Researcher: The target is a yeast cell wall synthesis Kre9/Knh1-like N-terminal domain-containing protein from Mycosphaerellaceae. Its sequence is: MQLQLLFLSTLSLVSAYTKPQADPTWNALRLPDVTHPVTKGKPFTVTWDGTPKEVDGVTVSLVLCRGNSNTCKIDDKALVEKIPASDKSWTWNVPCDLKAGTAKTDSGYGMLVIVDGTGEFQYSTQFSVLDNAEGC

The starting design is a 72-residue minibinder: SVEAAMERLARDYARMTYAQAEARVREIFGDRVRSVEFQLVQDGDIWIFGARVFFRDGTKREYQYAFPAPPQ

The predicted pose of the binder on its target:
Amino acid sequence: MQLQLLFLSTLSLVSAYTKPQADPTWNALRLPDVTHPVTKGKPFTVTWDGTPKEVDGVTVSLVLCRGNSNTCKIDDKALVEKIPASDKSWTWNVPCDLKAGTAKTDSGYGMLVIVDGTGEFQYSTQFSVLDNAEGC
Amino acid sequence: SVEAAMERLARDYARMTYAQAEARVREIFGDRVRSVEFQLVQDGDIWIFGARVFFRDGTKREYQYAFPAPPQ
Repeated sequence: MQLQLLFLSTLSLVSAYTKPQADPTWNALRLPDVTHPVTKGKPFTVTWDGTPKEVDGVTVSLVLCRGNSNTCKIDDKALVEKIPASDKSWTWNVPCDLKAGTAKTDSGYGMLVIVDGTGEFQYSTQFSVLDNAEGC
Repeated sequence: SVEAAMERLARDYARMTYAQAEARVREIFGDRVRSVEFQLVQDGDIWIFGARVFFRDGTKREYQYAFPAPPQ
């Protein structure tokens, strides 16, 4: 009775990344953004600012959200987990099955960079996913 | 305070258009605002709001709040 419901709720075993929290200690997620869309089937280098010299051994996960800026629903699974925060970039091979969408509309996207363990995060502005009929 | 006003905006944003939220930011900061960007991320039972306010002098302010998802 009491352990069963509490354990299932508190553990939330579906989460593969640390849930974000309100107080970031880093500078912004720079790319992608509203003027730098990603394209299906092509690589895109995600970048985040910061001076994480105090963060040896700290890793981050990158996660999409989907929807307009007032309803951007975070994905259940990260694009990538536990990469070194000090890398400041990660090359995303954008899959062909990602739905094309337009920033600042119901089909828009956002991205979060989230510190594993603490949940400190930065977010991108809305960005678009461009179609690629020839490469997909 | 500015922080309290921005936190109130965060809690209202799901029911606002971009233009309405931008107007609220311009009320808070005045004519020095050049532009603003918002993102409300919905993570199940937790919502995360971010706002990035860009000022005409080239500086910026960032506001982020996490709060329980409102009742449906």

Where does it sit?

Modeller: Its first strand pairs with the target's backbone around C72 and I74, beside the target loop carrying S69 and N70. Its second and third strands cover target F121 to Y123 and the loop around P20. All structures and outcomes here are predicted, not measured.

Researcher: Should the binder variant I48->V/E62->I/Q64->I be considered a downgrade from the start?

Modeller: Yes, a large predicted downgrade. Originally, I48 in strand 2 rests on target P20 and F121. In strand 3, E62 hydrogen-bonds to target Q122, and Q64 lies against target P24, F121 and Y123. The variant cannot be placed reliably. Lost packing and lost polar bonding may both contribute, but no single replacement can be blamed.

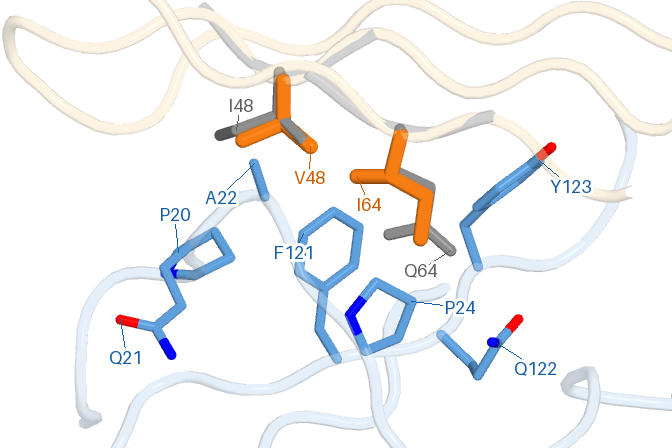
Q64->I and I48->V laid onto the earlier pose near target P20, P24 and F121, with old side chains gray, new ones orange and target residues blue. Here and below, any dashes link polar atoms that lie close in one sampled model; a bond that most other predictions lack is treated as absent in the text.

Researcher: What's L40->Y likely to do to binding?

Modeller: Likely diminish it sharply. Binder L40, in strand 1, makes backbone hydrogen bonds with target S69 and C72 and leans on N70. With tyrosine, no dependable complex emerges. The larger ring may not fit where the backbones must meet.

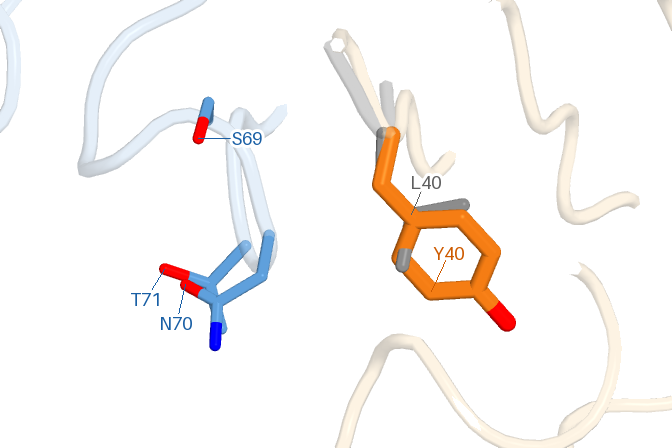
L40->Y beside target S69, N70 and T71.

Researcher: Were the binder to carry F38->L/I46->T/G50->A, how would it fare?

Modeller: Likely better than the start, and it becomes the current lead. In strand 2, G50 only grazes target Y123, whereas alanine settles against it, plausibly because the methyl group fills space beside the ring. Binder position 38 skims target S69 either way, and 46 has no lasting contact. Elsewhere, binder E37 loses its salt bridge to target K104. This step alone cannot assign the credit.

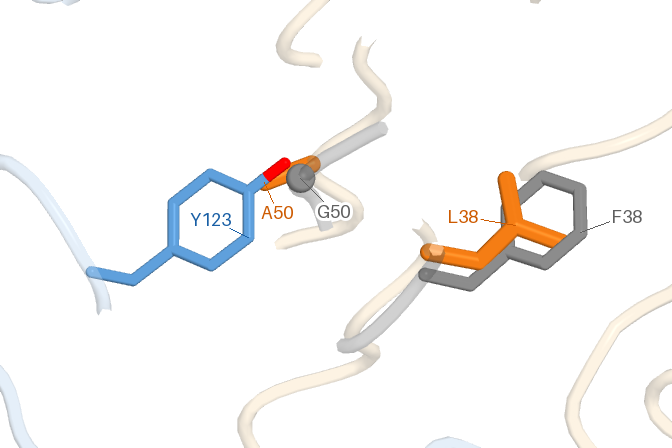
G50->A and F38->L with target Y123.

Researcher: Is adding M16->R/E37->Q/L38->E a downgrade from that lead?

Modeller: Yes, a severe one is predicted, with no trustworthy placement. In the lead, the backbone of binder loop residue M16 bonds to target N70, while strand 1's E37 touches target T125 and L38 brushes S69. Putting charges in place of two hydrophobic side chains could unsettle the binder's fold, though the replacements aren't separated.

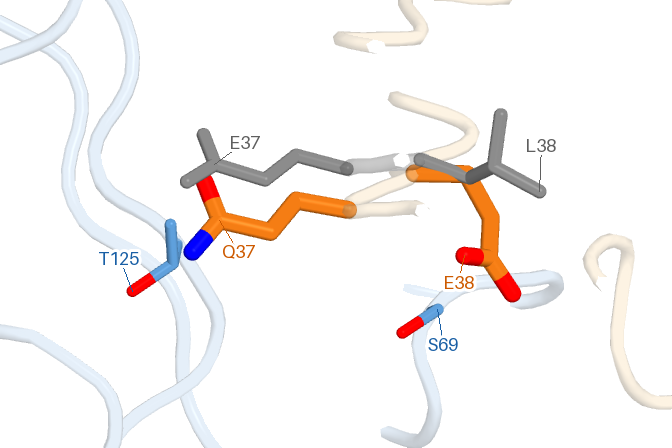
E37->Q and L38->E near target S69 and T125.

Researcher: What is Q42->N likely to do?

Modeller: Likely weaken binding greatly. This strand 1 residue keeps its backbone bonds to target C72 and I74 and its contact with K73, but leaves T71. Binder Q39 also loses its bond to the backbone of target S124. The same amide on a shorter stem apparently lacks the necessary reach.

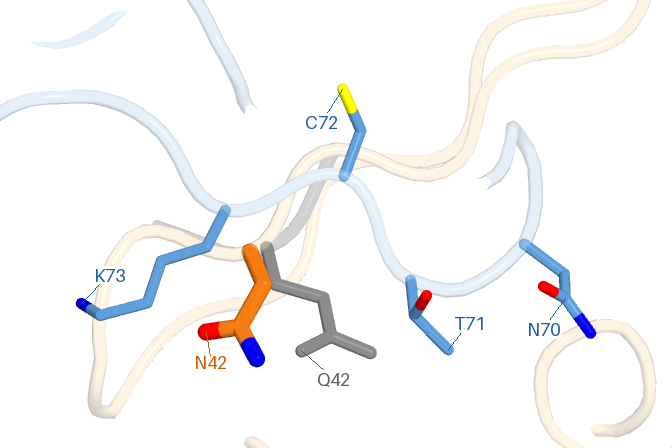
Q42->N beside target T71, C72 and K73.

Researcher: How would a binder with Y13->S fare against the current lead?

Modeller: Likely far worse. Y13, on helix 1, hydrogen-bonds to target S69 and covers S69 and N70. The serine variant finds no convincing position on the target. It retains a hydroxyl, but probably cannot match the ring's length or packing surface.

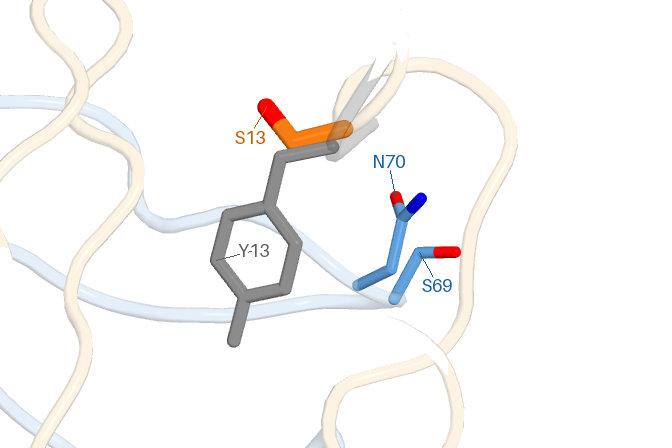
Y13->S near target S69 and N70.

Researcher: Should L38->F count as a downgrade?

Modeller: No, essentially a lateral move in the prediction, so the lead keeps L38. Leucine skims target S69, and the restored phenylalanine only skims S69 and Y123. This suggests the earlier gain comes from G50->A, I46->T or both, with the contacts pointing toward alanine.

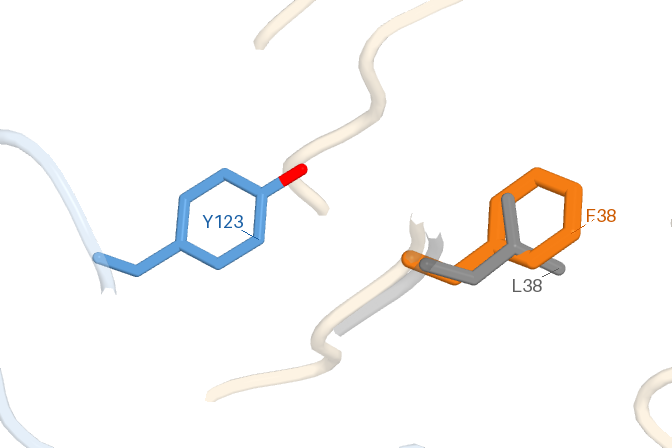
L38->F near target Y123.

Researcher: What's L40->Y likely to do when made on the current lead?

Modeller: Likely diminish binding sharply again. Leucine's backbone bonds to target S69 and C72 and its contact with N70 give way to an uncertain arrangement. The lead's replacements seem to make tyrosine no easier to accommodate.

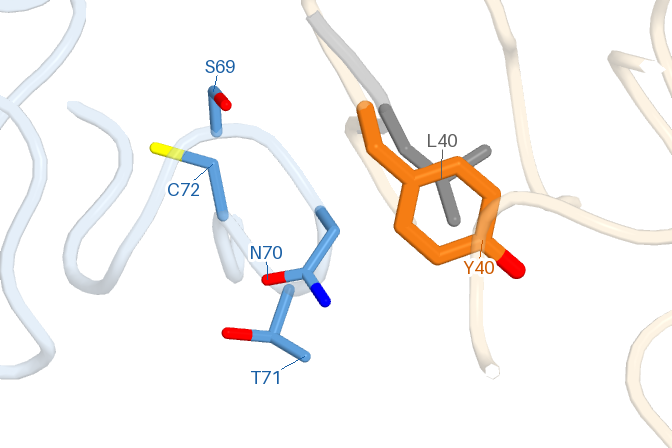
L40->Y laid onto the earlier pose beside target S69, N70 and C72.

Researcher: Were the binder to carry E62->D, how would it compare?

Modeller: Likely worse than the lead. Glutamate reaches from strand 3 to hydrogen-bond with target Q122, which aspartate hardly meets. Binder R52 also stops resting on target Y123. With the charge unchanged, length is the probable issue.

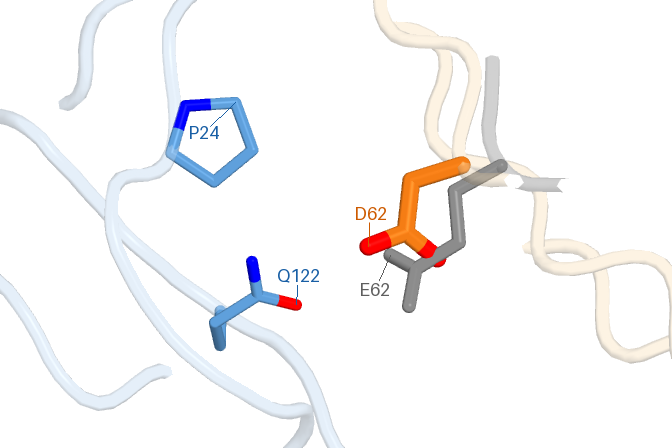
E62->D near target P24 and Q122.

Researcher: Would Y18->A/L38->R/A66->L be a downgrade?

Modeller: Yes, a steep one is expected, and no reliable complex forms. Binder Y18, in helix 2, and L38 only brush target S69, and A66 in strand 3 has no steady partner, so direct contacts explain little. Together, the replacements may disturb the binder's own packing.

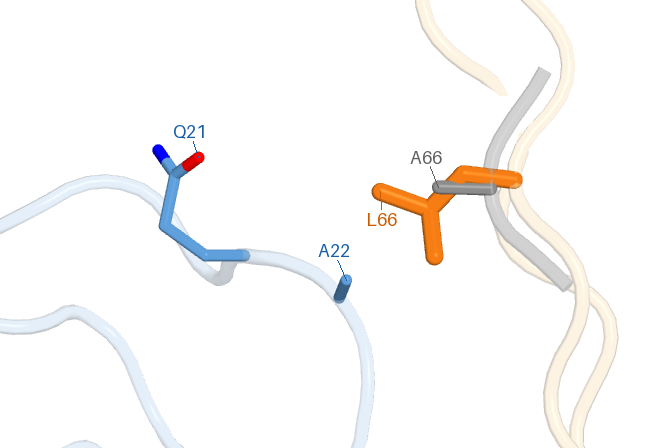
A66->L near target Q21 and A22.

Researcher: What would R52->Y do to binding?

Modeller: Likely diminish it. At this strand 2 position, both residues lie against target A28 and Y123 and bond to Q122. Arginine's side-chain bond to the backbone of target Y123 disappears, while the binder's backbone bonds to that residue instead. A flexible hydrogen-bond donor may suit this spot better than a rigid ring.

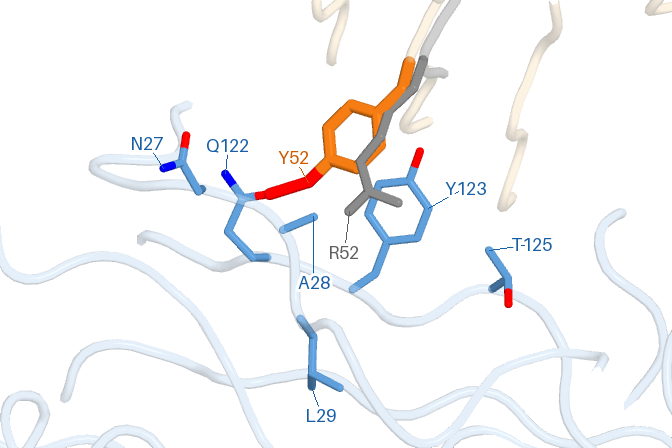
R52->Y among target A28, Q122 and Y123.

Researcher: How would Y13->S/R52->F/Q64->Y fare relative to the lead?

Modeller: Likely much worse. Binder S13 loses tyrosine's hold on target S69 and scarcely reaches N70. Binder F52 contacts target Y123 and T125 without arginine's hydrogen bonds. Binder Y64 gains a bond to target Q122 as binder E62 loses its own. Y13->S is very damaging alone, so this says little about the other two.

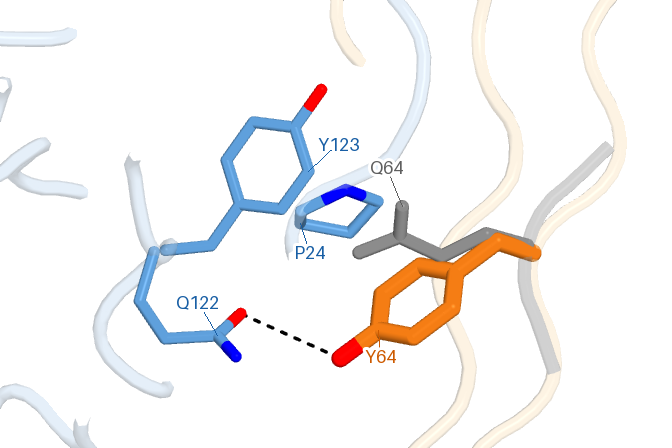
Q64->Y near target P24, Q122 and Y123, with the old binder laid onto the new pose.

Researcher: Should Q39->W be considered a downgrade?

Modeller: Yes, a large one as modelled. From strand 1, glutamine hydrogen-bonds to target Q126 and the backbone of S124. Tryptophan gives up those bonds and contact with target C72, reaching G110, M111 and L112 instead. The added hydrophobic contact apparently doesn't repay the polar loss.

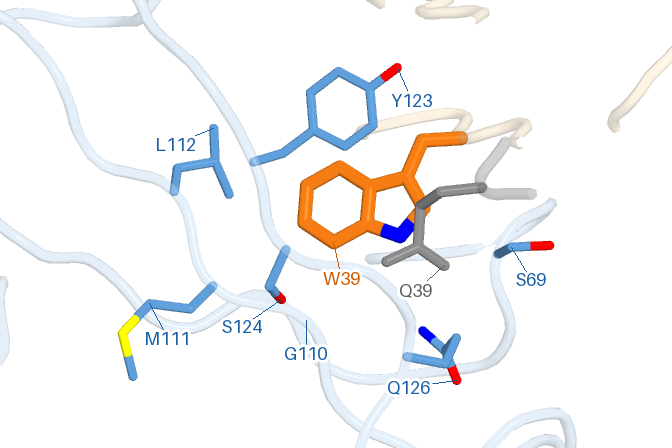
Q39->W among target G110, L112, S124 and Q126.

Researcher: What's I48->V likely to do on its own?

Modeller: Likely reduce binding. Isoleucine spans target P20 and F121, whereas valine, a carbon smaller, keeps only F121. Binder Q39 also loses its bond to target S124. This nonpolar patch seems to need the fuller side chain.

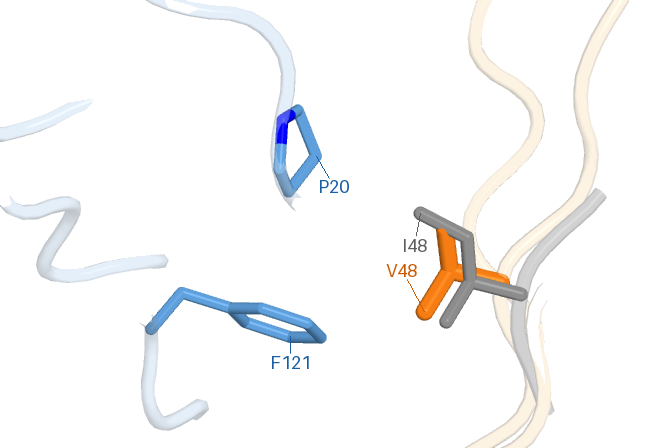
I48->V beside target P20 and F121.

Researcher: And were the binder to carry I48->S?

Modeller: Likely far worse than the lead. Serine loses target F121 and just grazes P20. The decline from isoleucine through valine to serine fits a need for hydrophobic bulk here.

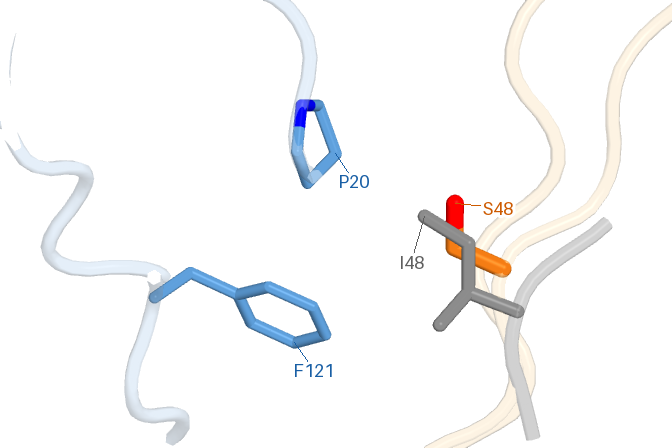
I48->S beside target P20 and F121.

Researcher: Is Q42->S a downgrade?

Modeller: Yes, a predicted downgrade. Like asparagine, serine preserves the strand pairing and contact with target K73 but misses T71. Binder D43 also loses packing against target K19 and I74. Both shorter residues argue for glutamine's reach, though the contacts don't clearly explain why serine costs less.

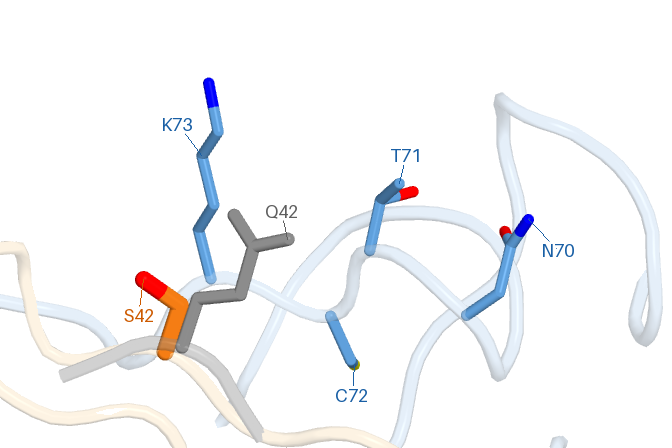
Q42->S beside target T71, C72 and K73.

Researcher: What's Q64->R likely to do to binding?

Modeller: Likely enhance it, making this the current lead. Glutamine rests on target P24 and F121. Arginine extends from strand 3 to hydrogen-bond with target Q122 and the backbones of A22 and F121, while lying along A22, T25 and F121. Binder I48 also gains target Q21 and A22. Arginine's long chain and multiple donors plausibly suit the backbone carbonyls here.

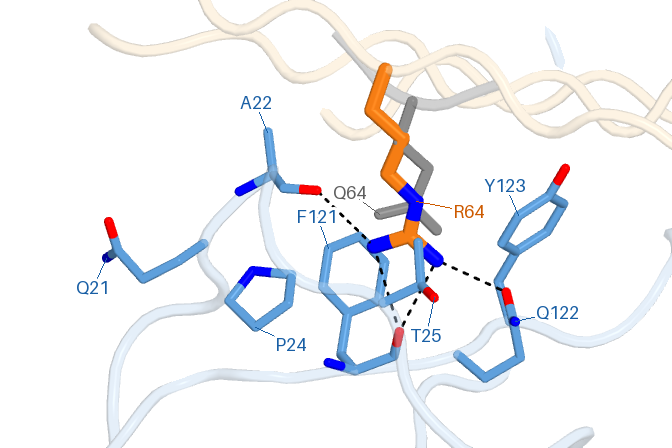
Q64->R among target A22, T25, F121 and Q122.

Researcher: Which design is best overall?

Modeller: The one carrying F38->L/I46->T/G50->A/Q64->R, predicted to be far better than the start, with a confidently modelled interface: SVEAAMERLARDYARMTYAQAEARVREIFGDRVRSVELQLVQDGDTWIFAARVFFRDGTKREYRYAFPAPPQ

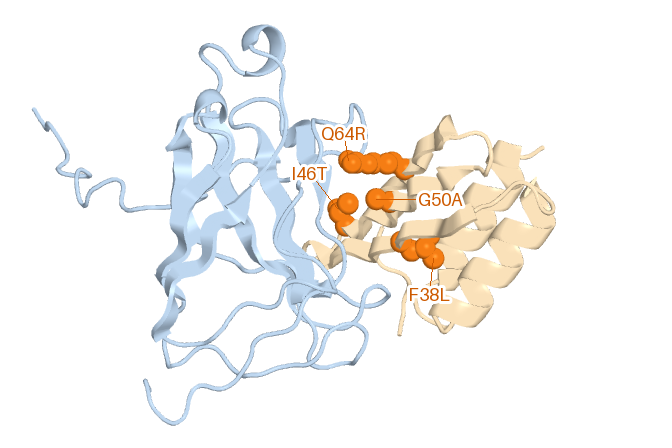
The final complex, with the target pale blue, the binder pale orange and side chains that differ from the start as orange spheres.

Researcher: What does this target want from a binder?

Modeller: The predictions favor a strand that pairs through binder positions 40 and 42 with target S69, C72 and I74, with leucine at 40 and glutamine at 42. Nearby, they favor binder Y13 over target S69 and N70, and glutamine over tryptophan at 39, although its hydrogen bonds are absent from the final model.

Across target P20 and F121, they favor a hydrophobic residue of isoleucine's size at binder 48, and possibly alanine at 50 against target Y123. Around target Q122, they favor long hydrogen-bonding side chains: binder R52, E62 and R64.

They argue against shortening binder 13, 42, 48 or 62, and against the aromatic replacements tried at 39, 40 and 52. Charge at binder 38 is also suspect, though it appears only alongside other replacements.